Researcher: The target is the delta subunit of retinal rod cGMP phosphodiesterase: MSATDERAKEILRGFKLNWMNLRDAETGKILWQGTEDLSVPGVEHEARVPKKILKCKAVSRELNFSSAEQMEKFRLEQKVYFKGQCLEEWFFEFGFVIPNSTNTWQSLIEAAPESQMMPANVLTGNVIIETKFYDDDLLVSTSRVRLFYV

The starting design is a 93-residue minibinder: DEEVRRLIRELGTTEEQFEQALEFLRRQVGDELSEEQLRRYARILLRFAVKEIERSARENGIGSVSFSGVPRSEFRRFIRKAFKYLFIFAFQQ

Where do they meet?

Modeller: The binder's fourth helix lies against target F82, L87, M118 and L123, and its tail runs alongside target W90 and L108 to E110. Its second and third helices meet target K83 and the stretch from E114 to V122. All structures and binding effects here are computed and may be mistaken.

Researcher: Take Y to S at position 85 with F to H at position 91. Binder Y85 grazes target A112, S115 and Q116, while binder F91 rests against target W90, F92 and I109. Any binding benefit?

Modeller: None, the pair is a predicted liability. No reliable pose emerges. Polar histidine may suit that hydrophobic patch poorly, but the serine could also be responsible.

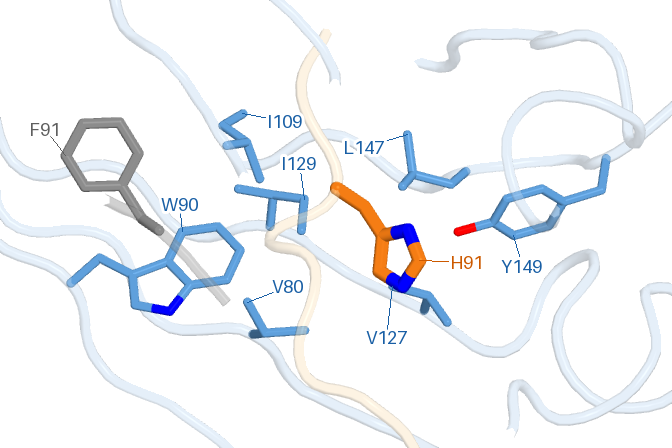
F to H at position 91, overlaid on the earlier pose near target W90 and I109, with the old side chain gray, the new one orange and target residues blue. Only one of the repeated predictions is pictured each time, with dashes for its possible hydrogen bonds; the discussion ignores those that don't recur across predictions.

Researcher: Binder Q92 makes a backbone hydrogen bond with target L108. With Q to R at position 92, would one anticipate weaker binding than from the parent sequence, our best so far?

Modeller: No, comparable binding is anticipated, and the parent stays. Arginine keeps that bond and adds a salt bridge to target E110. Such bridges often yield little when exposed to water.

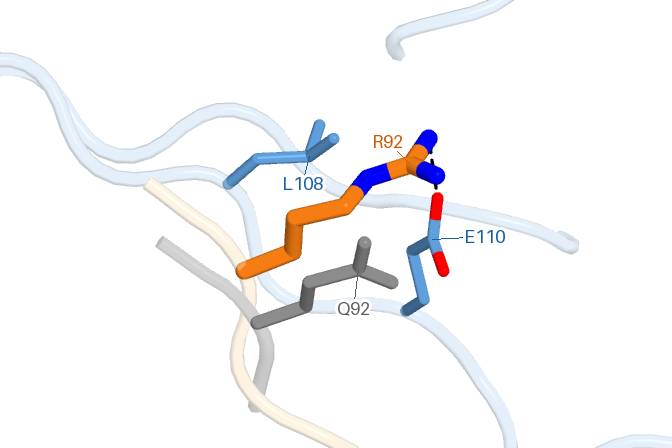
Q to R at position 92, with target L108 and E110.

Researcher: Now combine Q to R at position 92 with F to L at position 48, I to F at position 88 and F to W at position 89. Binder F48 skims target E114, and binder I88 touches target M117. Binder F89 meets target I109 and W90, with a backbone hydrogen bond to the latter. Is this mutant predicted to bind less well?

Modeller: No, it is predicted to bind better, and becomes the parent sequence. Binder W89 reaches target I53 and V59 while keeping I109 and the hydrogen bond. Binder L48 leans on target E114, binder F88 brushes target S115 and M117, and binder R92 lies along target E110 and A112. The larger tryptophan plausibly fills hydrophobic space, though its contribution isn't isolated.

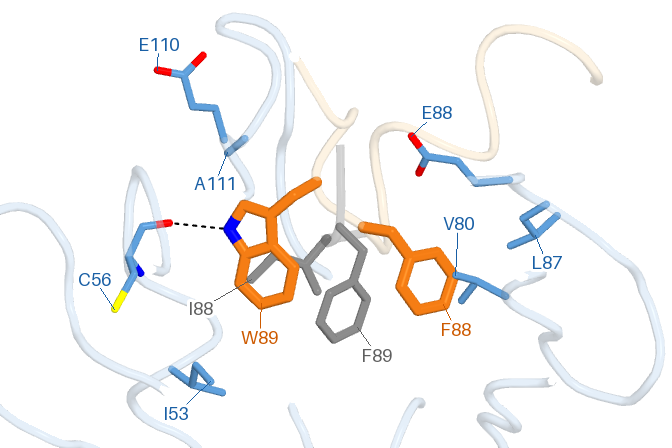
F to W at position 89 and I to F at position 88, with target I53, C56, V80 and L87.

Researcher: Binder F91 sits against target W90 and I109. Would F to L at position 91 tighten or loosen the grip?

Modeller: Neither, by prediction, so the parent stands. Leucine touches the same residues, suggesting that a hydrophobic side chain serves here without being aromatic.

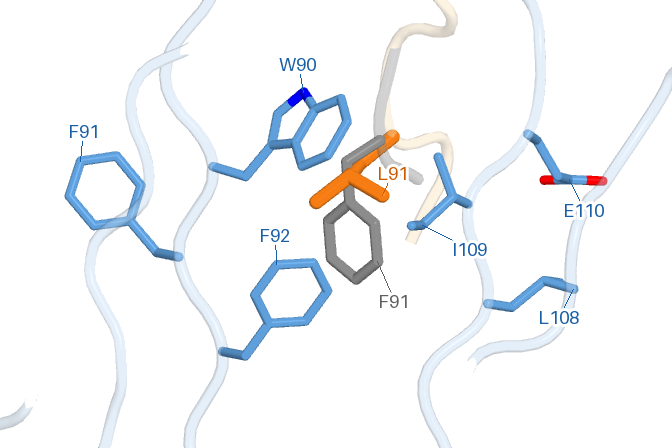
F to L at position 91, with target W90, F92 and I109.

Researcher: Binder E32 forms a salt bridge with target K83 and contacts target N121 and V122. Binder F87 nestles among target F82, L87, M118 and L123. Any benefit from E to M at position 32 with F to M at position 87?

Modeller: No predicted benefit or harm, and the parent stays. Binder M32 trades the bridge for nonpolar contact with target K83, and binder M87 keeps the same neighbours. Neither the bridge nor the ring seems essential, unless opposing effects cancel.

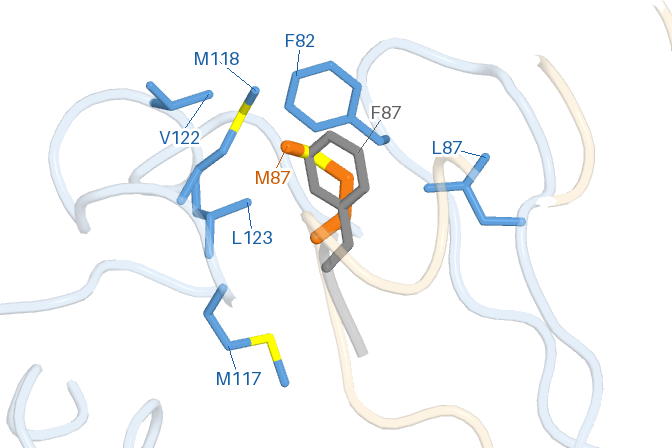
F to M at position 87, with target F82, L87, M118 and L123.

Researcher: Consider L to R at position 25, F to H at position 83, F to L at position 88 and Q to R at position 93. Binder F83 contacts target L87. Binder L25 only grazes target M118, binder F88 target S115 and M117, and binder Q93 target F91 and F92. Would one anticipate weaker binding?

Modeller: Yes, much weaker binding is anticipated, with no dependable pose. Charge at binder 25 and polarity at binder 83 may disturb hydrophobic packing, but the replacements can't be separated.

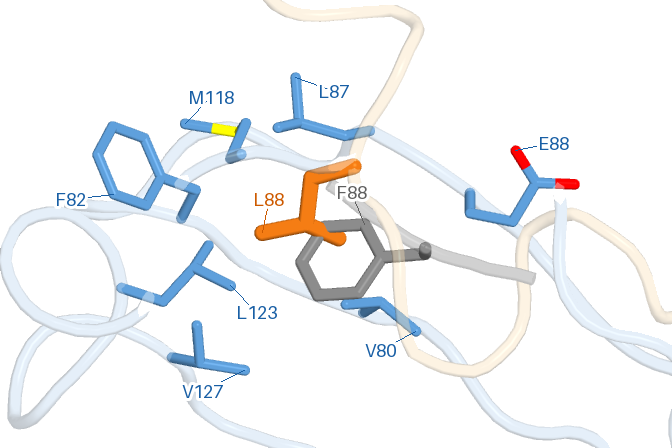
F to L at position 88, with target V80, F82, L87 and L123.

Researcher: What about L to H at position 48, Y to N at position 85, F to V at position 88 and W to V at position 89? Binder L48 and Y85 touch target E114, with Y85 also meeting target A112 and Q116. Binder F88 skims target M117, and binder W89 covers target I53, V59 and I109. Does the mutant bind less well?

Modeller: Yes, far less well in the prediction, and it finds no convincing placement. Shrinking several aromatic side chains together probably removes too much buried surface.

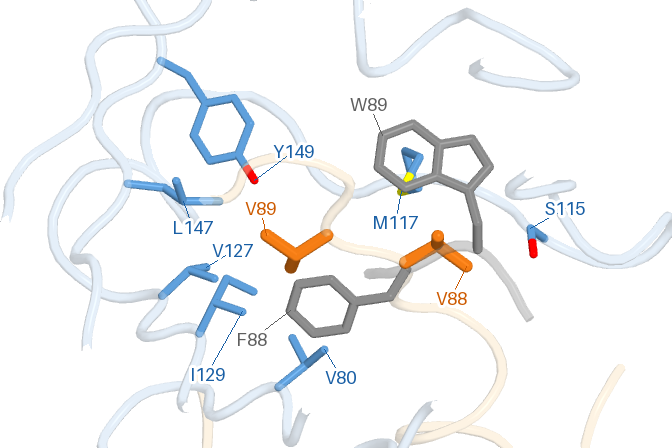
W to V at position 89 and F to V at position 88, overlaid on the earlier pose near target V80, M117, I129 and L147.

Researcher: Binder L48 contacts target E114, and binder R92 target E110 and A112. Would L to M at position 48 with R to T at position 92 tighten or loosen the grip?

Modeller: Loosen it, the prediction says. Methionine still meets target E114, while threonine hydrogen-bonds to target E110 but no longer lies against A112. That lost contact may matter, though the cause is unclear.

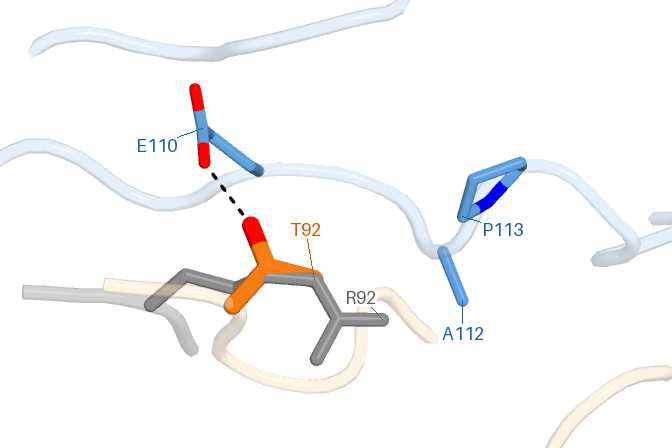
R to T at position 92, with target E110, A112 and P113.

Researcher: Binder K84 touches target L87. Binder L86 rests against target M118, and their backbones hydrogen-bond. Any benefit from K to E at position 84 with L to Y at position 86?

Modeller: None, a loss is expected. Glutamate retains target L87, but tyrosine meets target E114 and pairs its backbone with Q116 instead of M118. Binder Y41 also loses its hydrogen bond to target M117. The bulky ring may force a poorer alignment, and the glutamate may be unwelcome near target E88.

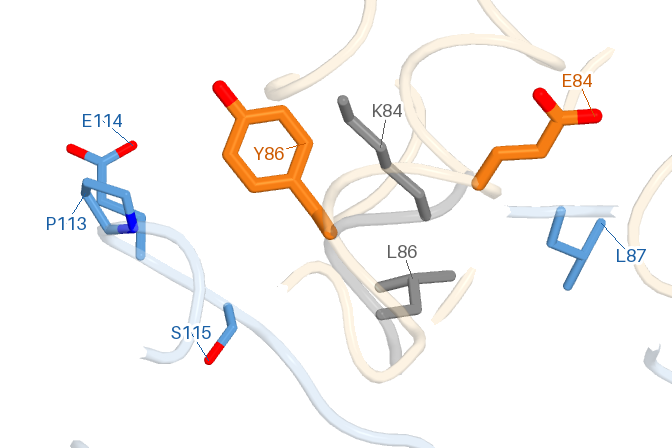
L to Y at position 86 and K to E at position 84, with the old binder overlaid on the new pose near target L87, E114 and S115.

Researcher: Binder Y41 hydrogen-bonds to the backbone of target M117 and touches M118 and P119. Binder F87 occupies the cluster around target F82. Would one anticipate weaker binding from Y to F at position 41 with F to Y at position 87?

Modeller: Yes, weaker binding is anticipated. Binder F41 keeps its packing but lacks the hydroxyl for that bond. Binder Y87 touches target V80 and L87, giving up F82, M118 and L123. Removing a bonded hydroxyl and adding one among hydrophobic residues could each be costly.

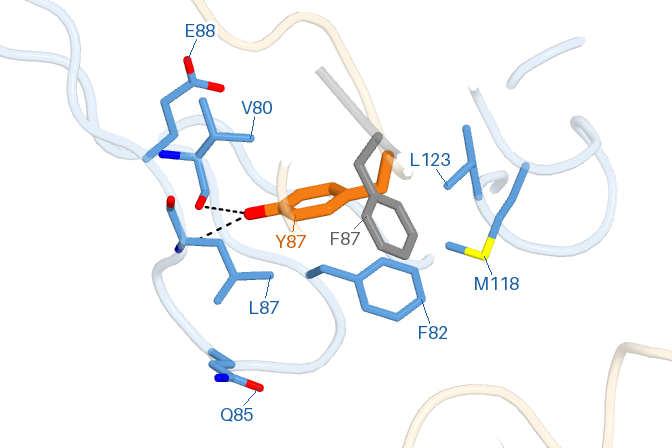
F to Y at position 87, with target V80, F82, L87 and L123.

Researcher: Take E to R at position 32, L to M at position 33, L to M at position 48 and A to L at position 90. Binder E32 pairs with target K83, binder L33 touches target P119 and V122, and binder L48 meets target E114. Binder A90 lightly contacts target E88 and E110 to A112. Does this mutant bind less well?

Modeller: Yes, it is predicted to bind far less well, with no trustworthy pose. Arginine may repel target K83, and leucine may suit the acidic surroundings of binder 90 poorly.

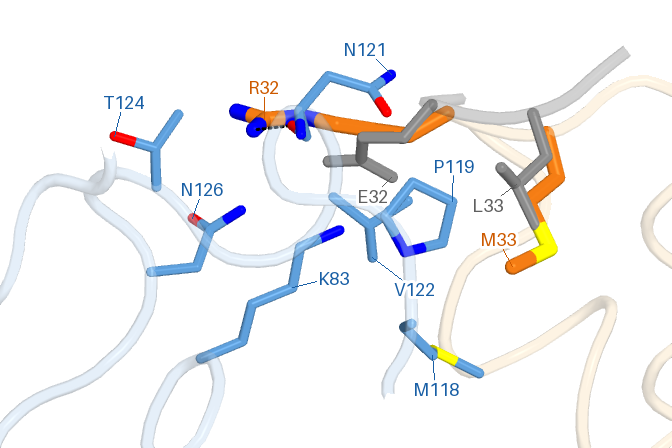
E to R at position 32 and L to M at position 33, with target K83, P119 and V122.

Researcher: Binder Y85 lies against target A112 and E114, with a backbone bond to Q116. Would Y to F at position 85 tighten or loosen the grip?

Modeller: Likely neither, as modelled, so the parent remains. Phenylalanine preserves those contacts, suggesting the hydroxyl is dispensable.

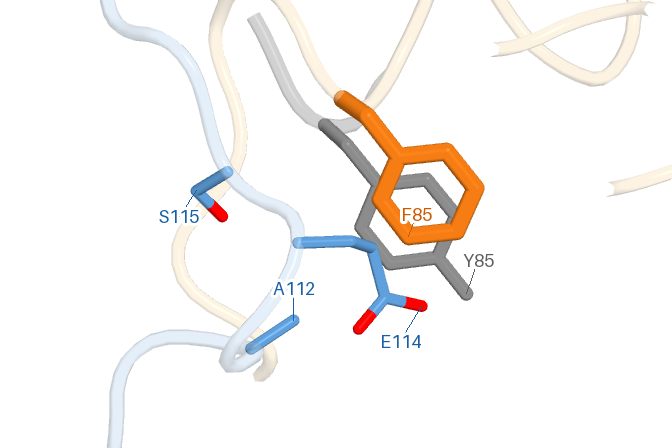
Y to F at position 85, with target A112, E114 and S115.

Researcher: Any benefit from E to K at position 32, R to Y at position 55, L to Q at position 86 and A to L at position 90? Binder E32 and R55 form salt bridges with target K83 and E114 respectively. Binder L86 contacts target M118, and binder A90 grazes target E88 and E110.

Modeller: None, they are a large predicted liability, and the pose is uncertain. Both bridging side chains go, and a hydrophobic contact turns polar. This mutant again has positive charge at binder 32 and leucine at 90, so both are suspects.

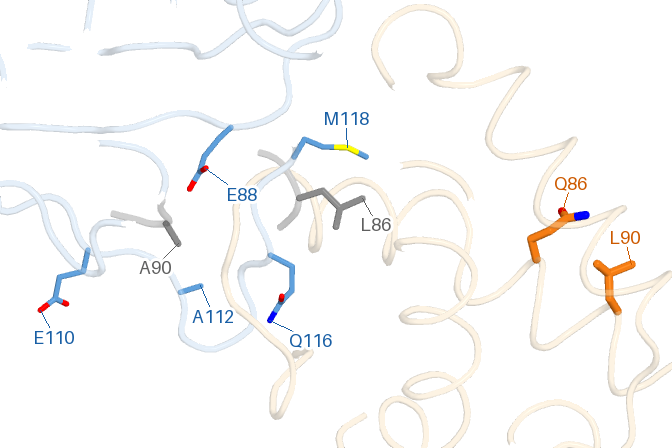
L to Q at position 86 and A to L at position 90, overlaid on the earlier pose near target E88, E110 and M118.

Researcher: Binder G69, in a loop, has no lasting target contact, while binder F87 touches target F82, L87, M118 and L123. Would one anticipate weaker binding from G to E at position 69 with F to I at position 87?

Modeller: No, one would anticipate much better binding, and this becomes the parent sequence. Isoleucine keeps target F82, L87 and L123, and neighbouring binder F88 now settles against target W90 and I129. The smaller side chain may let that ring seat more deeply. Binder E69 still has no steady contact, but could act through the fold, so credit is uncertain.

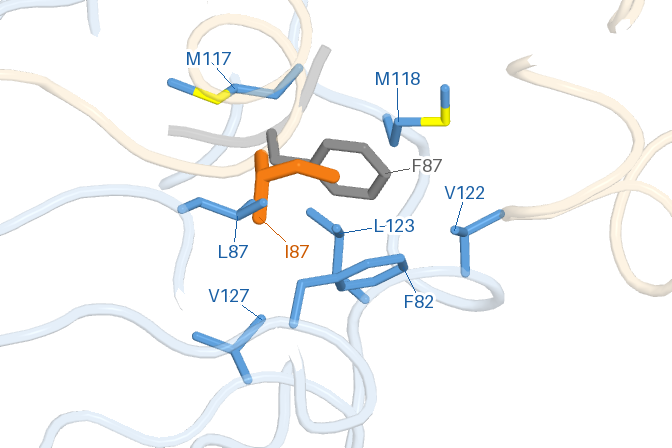
F to I at position 87, with target F82, L87, M118 and L123.

Researcher: Consider K to R at position 51, I to Y at position 87, F to Y at position 88 and F to H at position 91. Binder K51 pairs with target E114, and binder I87 meets target F82, L87 and L123. Binder F88 touches target V80, W90 and I129, and binder F91 target W90, F92 and I109. Does the mutant bind less well?

Modeller: Yes, far less well by prediction, and no credible pose appears. Polar groups on these hydrophobic patches probably shed water without finding hydrogen-bond partners.

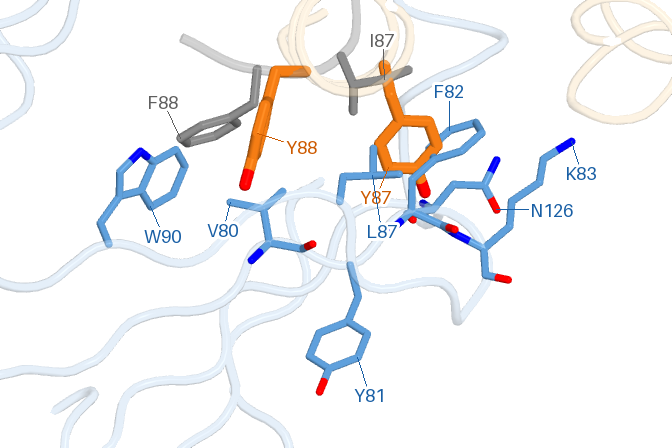
F to Y at position 88 and I to Y at position 87, overlaid on the earlier pose near target V80, F82, L87 and W90.

Researcher: Binder A90 makes a backbone hydrogen bond with target E110. Would A to E at position 90 tighten or loosen the grip?

Modeller: Tighten it, according to the prediction, making this the parent sequence. The backbone bond persists, but the glutamate sits near the like charge of target E88. The contacts don't explain the gain.

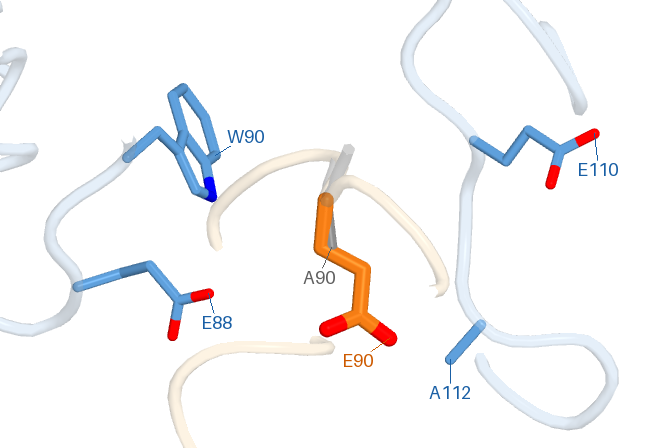
A to E at position 90, with target E88, W90 and E110.

Researcher: Binder L48 now touches target S115, and binder R92 only brushes target E110. Any benefit from L to M at position 48 with R to A at position 92?

Modeller: Neither benefit nor harm is predicted, so the parent stays. Methionine keeps target S115, while alanine contacts target L108 and bonds to its backbone. A long side chain seems unnecessary at binder 92. The earlier loss may therefore reflect threonine itself, although that parent differed.

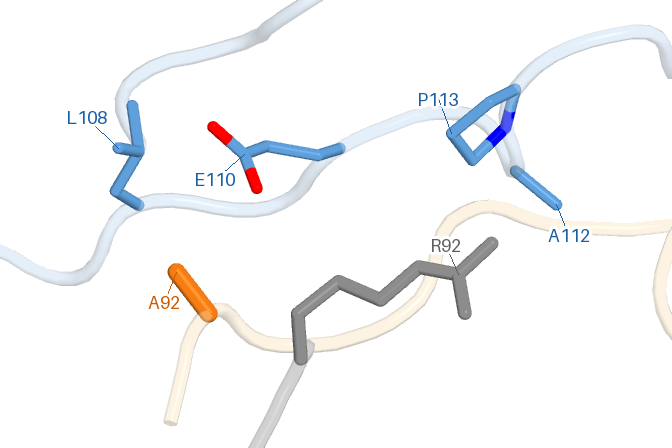
R to A at position 92, with target L108, E110 and A112.

Researcher: Which design comes out best overall?

Modeller: The one carrying L48, E69, I87, F88, W89, E90 and R92, which has a confidently modelled interface and is predicted to bind far better than the start: DEEVRRLIRELGTTEEQFEQALEFLRRQVGDELSEEQLRRYARILLRLAVKEIERSARENGIGSVSFSEVPRSEFRRFIRKAFKYLIFWEFRQ

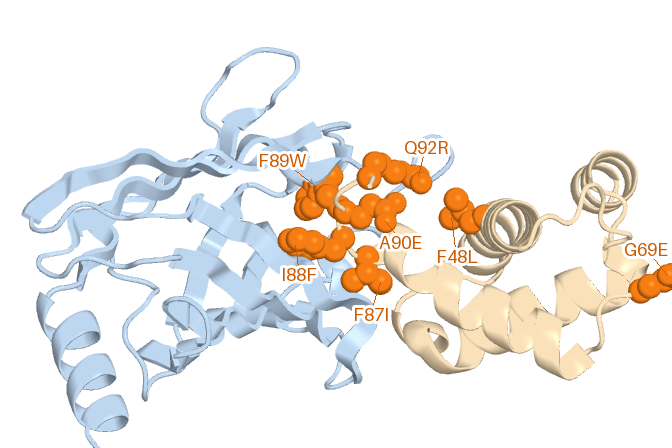
The final complex, with the target pale blue, the binder pale orange and side chains that differ from the start as orange spheres.

Researcher: What does this target want from a binder?

Modeller: The predictions favor a hydrophobic run at the end of the fourth helix and into the tail. That means binder L86 against target M118, isoleucine at 87 against target F82, L87 and L123, and phenylalanine at 88 against target V80, W90 and I129. Tryptophan at binder 89 reaches target I53, V59 and I109, and phenylalanine or leucine at 91 covers target W90 and I109.

Around that core, they favor tyrosine or phenylalanine at binder 85, glutamate at 90 and keeping Y41 for its bond to target M117. Binder 48 and 92 allow some variety. They disfavor polar groups at binder 86, 87, 88 and 91, valine at 88 and 89, positive charge at 32 and leucine at 90, though each of those warnings comes from mutants with several replacements.